Q: The target is a TonB C-terminal domain-containing protein from Pseudomonadota: MNNPAPDYPRLSKRLREEGVVVLELVVHKDGSVSQVEVQRSSGYPRLDKAALAAVRNWRYVPATRNGEAIDYRYRQPIEFSLTRAQQ

The starting nanobody, numbered sequentially along its chain, is: QVQLVESGGGLVQTGGSLRLSCAASGRTFRLRLMGWFRQAPGKEREFVSSIIALADYPFYANSVKGRFTISRDNAKNTVYLQMNSLKAEDTAVYYCAANSRKYYTESVPSDYDYWGQGTQVTVSS

Co-folded model of the target and the binder:
Amino acid sequence: MNNPAPDYPRLSKRLREEGVVVLELVVHKDGSVSQVEVQRSSGYPRLDKAALAAVRNWRYVPATRNGEAIDYRYRQPIEFSLTRAQQ
Amino acid sequence: QVQLVESGGGLVQTGGSLRLSCAASGRTFRLRLMGWFRQAPGKEREFVSSIIALADYPFYANSVKGRFTISRDNAKNTVYLQMNSLKAEDTAVYYCAANSRKYYTESVPSDYDYWGQGTQVTVSS
Repeated sequence: MNNPAPDYPRLSKRLREEGVVVLELVVHKDGSVSQVEVQRSSGYPRLDKAALAAVRNWRYVPATRNGEAIDYRYRQPIEFSLTRAQQ
Repeated sequence: QVQLVESGGGLVQTGGSLRLSCAASGRTFRLRLMGWFRQAPGKEREFVSSIIALADYPFYANSVKGRFTISRDNAKNTVYLQMNSLKAEDTAVYYCAANSRKYYTESVPSDYDYWGQGTQVTVSS
């Protein structure tokens, strides 16, 4: 599956805003996501919005129980780092 | 690459405590997440706890929340799992795990790139 990275907002790069957004979401049996919400803010609303915008369209491999696909709630950290992003 | 070495497992009575350690070596500067999974005989490997390196932010499985505490010593590239109020249900092989991927979830085993050998924790009555 092709999950495009969140765009690092241009103004955030200019202002050197960094942080980790922790999202909470439900992965459905078909791999789609719903209920994507910020569990922990990065400290910068612009970064939080960028993470939400990207992850809402992501696809995941569903969780399984005894080999059968199930809906499952995950936490998805999204890191915005000017140093580690270049690595 | 990265090598993970667990220690601190053993036999303990219910209500007791153990502290697991996981020392990372090699290219540790790339690690983004470190944590613990466990596997009891005949069961699937399950998430226990993990911690985000840059944010120092922990995650816990509901079954261990309030009893286990994960922490990290950046200087030693070591993660600790303090396990209190141990129950028979906590008996398992505990595996340290880590990843260096840019994108990962907190609890999915396939998102972890590096695994330790495992350390046995046995809780008896």

A: Every structure and binding outcome here is a computer prediction, not a measurement.

Q: With the starting design as the reference, the first trial is R32M in CDR1. The arginine forms a salt bridge with target E79 and lies against the like-charged target R84. What happens?

A: It ranks far worse, with no reliable binding pose. Methionine keeps a long side chain but has no charge, so the salt bridge probably matters.

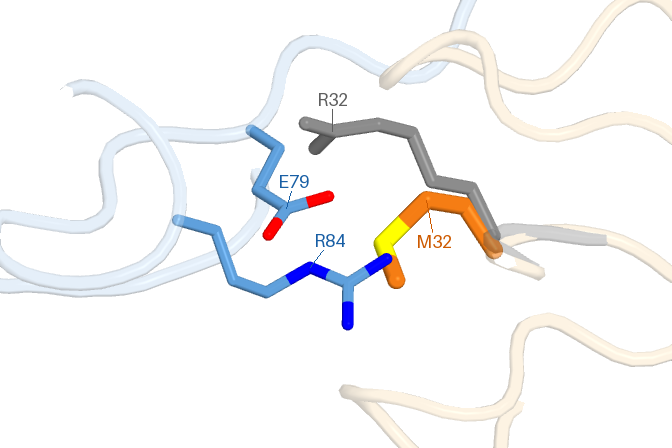
R32M laid onto the earlier design's pose near target E79 and R84, with the old side chain gray, the new one orange and target residues blue. These views use one predicted model apiece and draw its polar contacts as dashes; the description keeps to bonds found in a majority of the models.

Q: What about S110G, at a CDR3 serine with no consistent target contact?

A: The ranking is about the same. Glycine makes no lasting contact either, so this side chain seems dispensable.

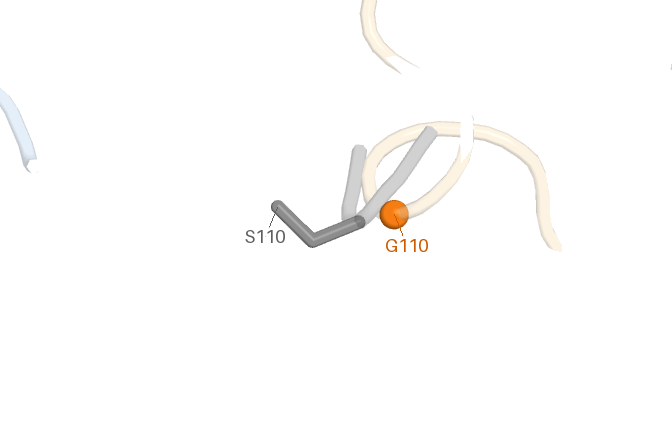
S110G, with no target residue close enough to draw.

Q: Y57 in CDR2 rests against target V22 and R40. How does Y57I fare?

A: It ranks level with the reference. Isoleucine keeps both contacts and adds target V20, while binder K65 comes near the like-charged target R75. A nonpolar side chain apparently serves here without a ring.

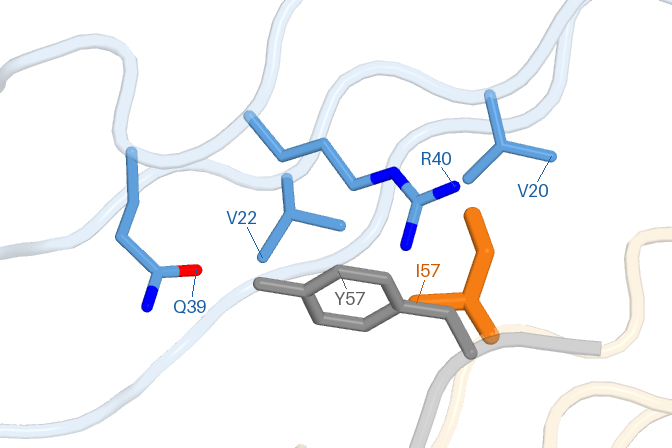
Y57I with target V20, V22, Q39 and R40.

Q: And Y57D, replacing that same tyrosine on target V22 and R40?

A: This is a poorer predicted binder, and its placement is uncertain. Aspartate might seem a partner for R40, but it likely sacrifices the hydrophobic packing on V22.

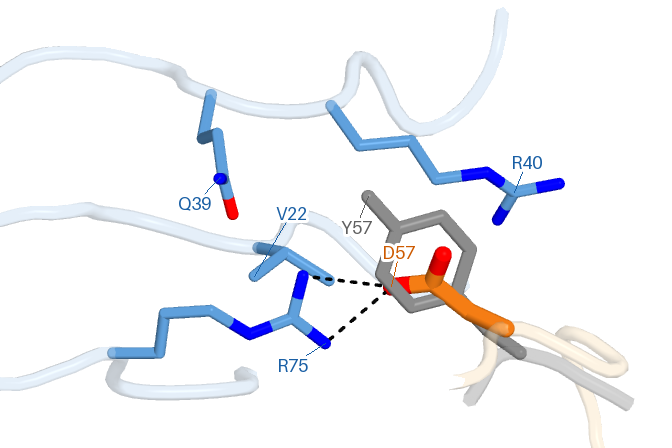
Y57D with target V22, Q39, R40 and R75.

Q: F29 in CDR1 only grazes target R84. What does F29L do?

A: The ranking hardly moves. Leucine's backbone hydrogen-bonds to R84, with no evident benefit.

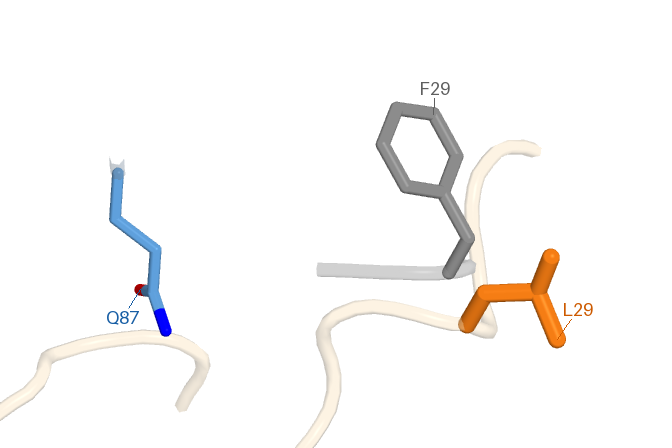
F29L with target Q87.

Q: Next is L31K, where the CDR1 leucine hydrogen-bonds to target R84 through its backbone.

A: It ranks worse and yields no dependable pose. Lysine could make the same backbone bond, so that contact does not explain the result. Extra positive charge near R84 is one possibility.

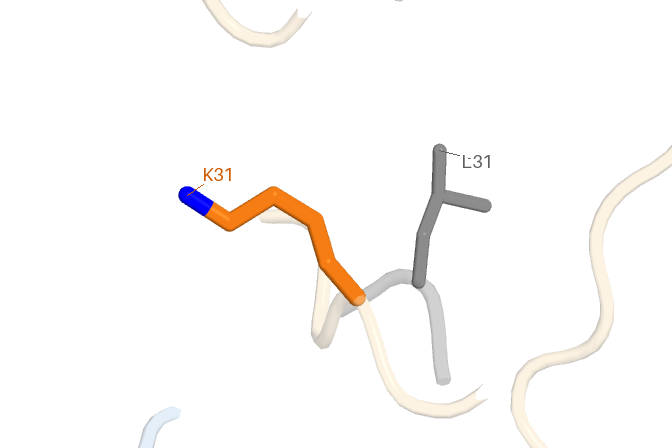
L31K, with no target residue close enough to draw.

Q: Y57E returns to the tyrosine lying on target V22 and R40. What is the outcome?

A: The variant is a far poorer predicted binder, with no settled pose. Both acids fail where isoleucine is tolerated, suggesting that this spot needs nonpolar surface more than a countercharge to R40.

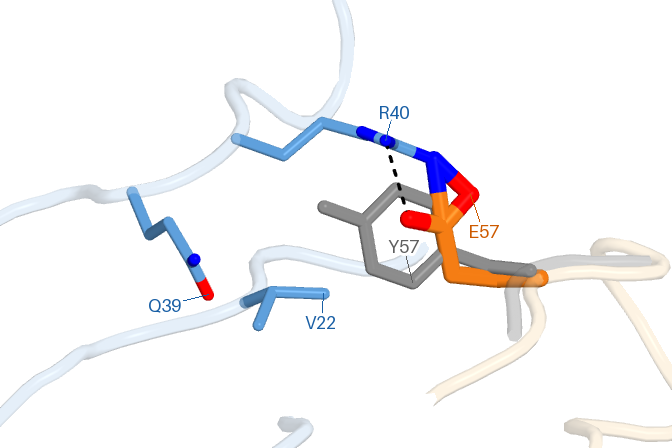
Y57E with target V22, Q39 and R40.

Q: K102 in CDR3 just brushes target A85. How does K102R compare?

A: It ranks about the same. Arginine keeps the positive charge and only skims target E79, apparently too lightly to matter.

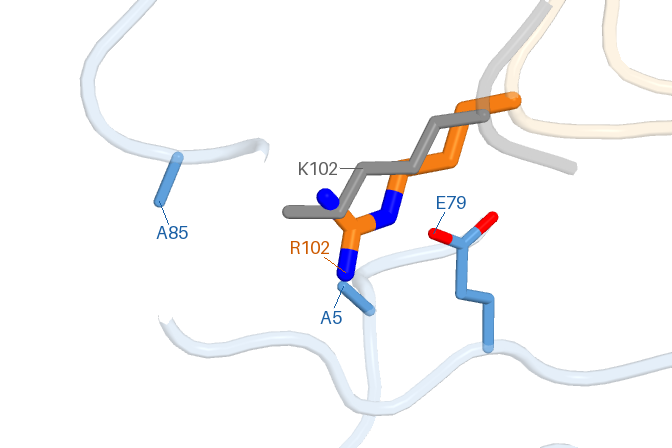
K102R with target A5, E79 and A85.

Q: F59 in CDR2 sits against target V22, R75 and P77. What comes of F59W?

A: A poorer predicted binder results, and the pose is unclear. Tryptophan's larger ring system may not fit among those residues.

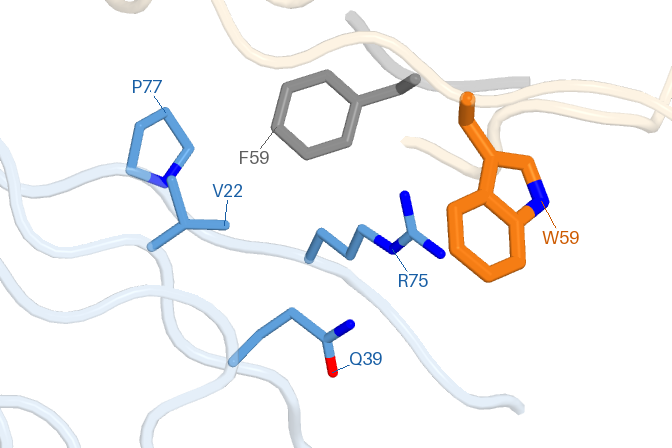
F59W with target V22, Q39, R75 and P77.

Q: R30E reverses a CDR1 charge that has only glancing contact with target R84. Does it register?

A: The ranking is essentially unchanged. Glutamate stays just as marginal to R84, so the opposite charges seem to gain little.

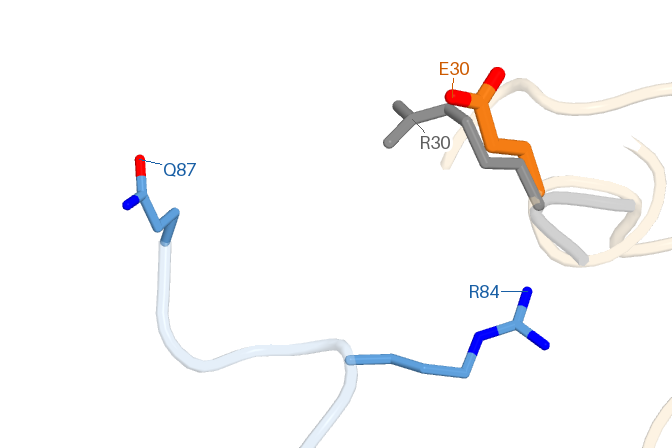
R30E with target R84 and Q87.

Q: And R30L, at the same arginine on the fringe of target R84?

A: This also ranks alongside the reference, with leucine making only slight contact. Positive, negative and nonpolar side chains all serve, as expected of a peripheral position.

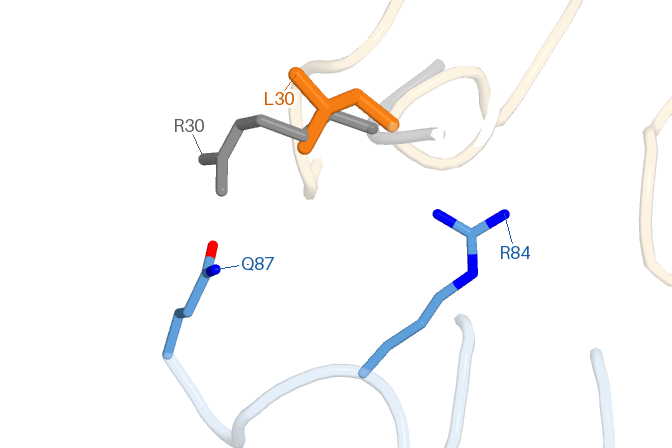
R30L with target R84 and Q87.

Q: S107 in CDR3 lightly touches target Y74. What happens with S107H?

A: It ranks worse, and no trustworthy pose emerges. Serine's faint contact explains little, though a ring may crowd the loop.

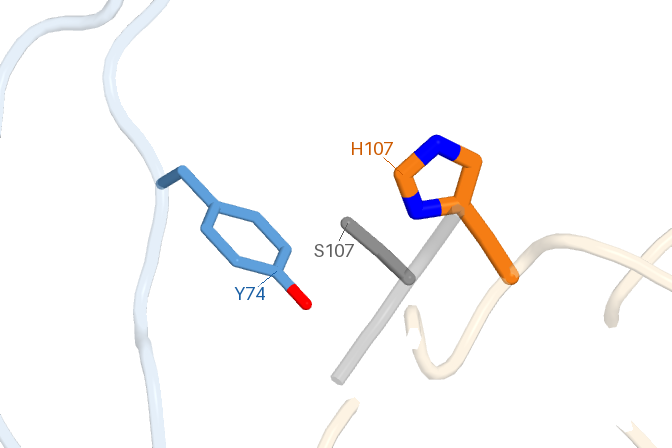
S107H with target Y74.

Q: How about S107I, at that same serine beside target Y74?

A: It too is a poorer predicted binder without a clear pose. Since both polar and nonpolar bulk are penalized, the loop may need serine's small size or its hydroxyl.

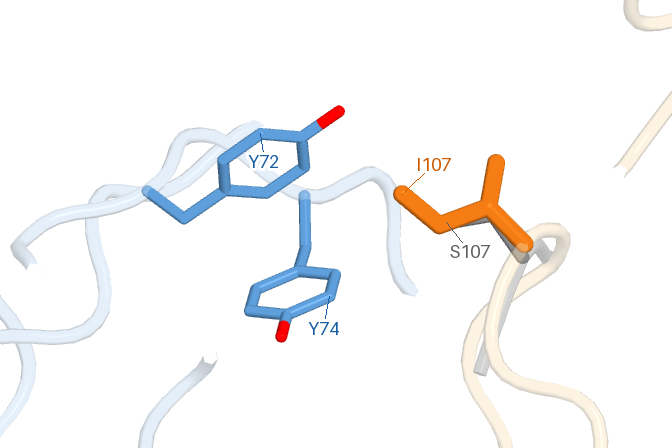
S107I with target Y72 and Y74.

Q: F59L revisits the phenylalanine on target V22, R75 and P77. How does it rank?

A: Worse, with its position on the target uncertain. Leucine is smaller and tryptophan larger, so phenylalanine's size and flat shape probably suit this surface.

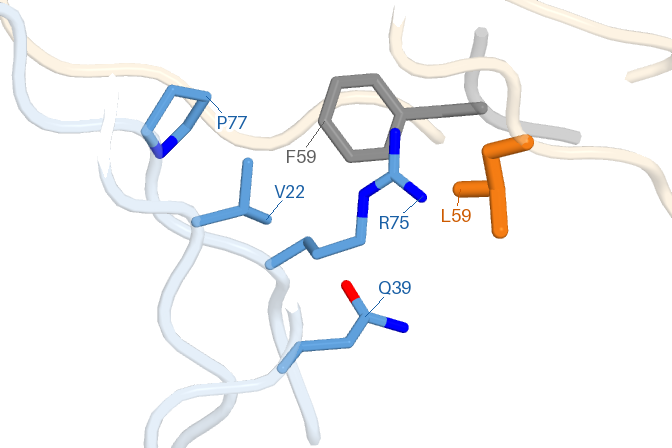
F59L with target V22, Q39, R75 and P77.

Q: V108 in CDR3 leans on target Y74. What does V108N do?

A: It ranks better and becomes the reference. Asparagine still packs against Y74 and adds hydrogen bonds to it and to the backbone of target V61. Elsewhere, binder framework residue E44 gains a hydrogen bond to the backbone of target N66, and binder R32 stops packing on target R84. The amide plausibly satisfies polar groups that valine cannot.

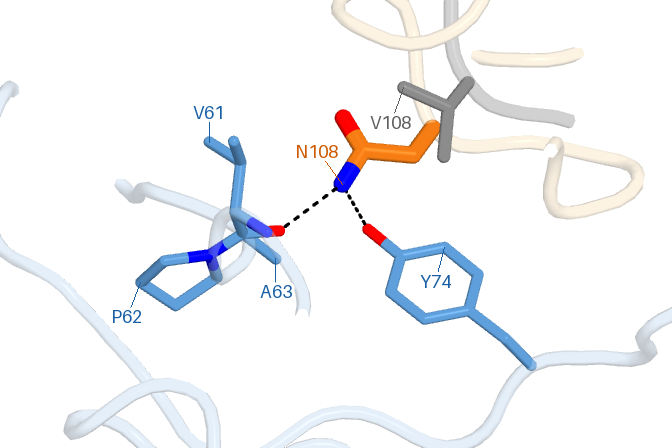
V108N with target V61, P62, A63 and Y74.

Q: A55D is added to the V108N reference, at a CDR2 alanine touching target V20. What follows?

A: This is a better predicted binder, so the new reference carries both substitutions. Aspartate trades the V20 contact for a salt bridge with target R40, while binder L54 gains contact with V20 and loses it with target R84. The charge pair is the likely benefit: an acid here can meet R40 while binder Y57 still covers target V22.

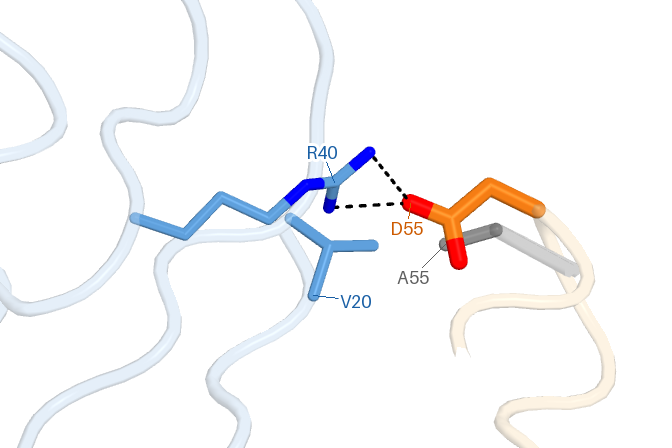
A55D with target V20 and R40.

Q: On that reference, T105L changes a CDR3 threonine nestled against target Y60 and Y74. How does it fare?

A: It ranks better and is kept. Leucine holds both tyrosines and reaches target Q76, and binder E106 now packs on Y74 too. Binder L31 loses its backbone bond to target R84, and binder N108 loses both its hydrogen bonds. Fuller hydrophobic packing presumably outweighs those losses.

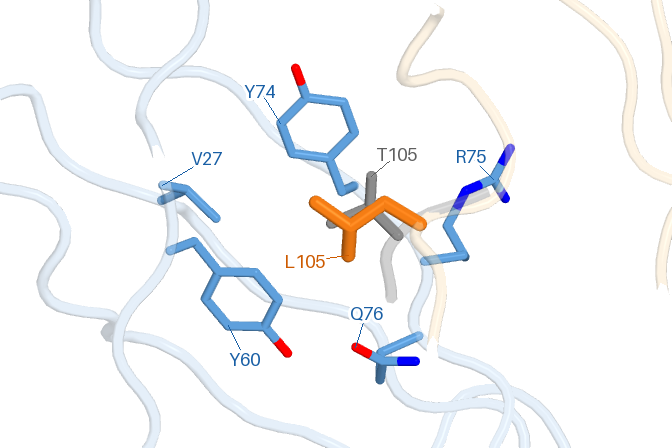
T105L with target V27, Y60, Y74, R75 and Q76.

Q: Which design is best overall?

A: The one carrying A55D+T105L+V108N, which ranks far better than the start and has a confidently predicted interface: QVQLVESGGGLVQTGGSLRLSCAASGRTFRLRLMGWFRQAPGKEREFVSSIIALDDYPFYANSVKGRFTISRDNAKNTVYLQMNSLKAEDTAVYYCAANSRKYYLESNPSDYDYWGQGTQVTVSS

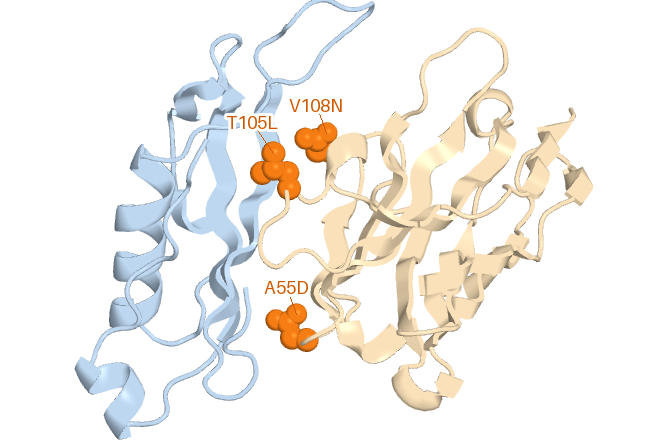
The final complex, with the target pale blue, the binder pale orange and side chains that differ from the start as orange spheres.

Q: What does this target want from a binder?

A: The predictions favor nonpolar packing supported by well-placed charges. In CDR1, keep R32 opposite target E79. In CDR2, they favor aspartate at 55 for target R40, tyrosine or isoleucine at 57 over target V22, and phenylalanine at 59 against target V22, R75 and P77. In CDR3, they favor leucine at 105 on target Y60 and Y74, serine at 107, and asparagine at 108, although its hydrogen bonds do not persist.

Other binder contacts are modelled but untested by substitution. I52 and Y104 pack on target P77, Y104 also bonds through its backbone to target Q76, and L54 lies on target E79. Y103 covers target A5, P6, W58 and I78, while E106 holds target R75 through a salt bridge and backbone hydrogen bonds.

Binder positions 29, 30, 102 and 110 tolerate the substitutions tried. The predictions argue against removing the charge at 32, lysine at 31, acids at 57, a larger or smaller side chain at 59, and bulk at 107.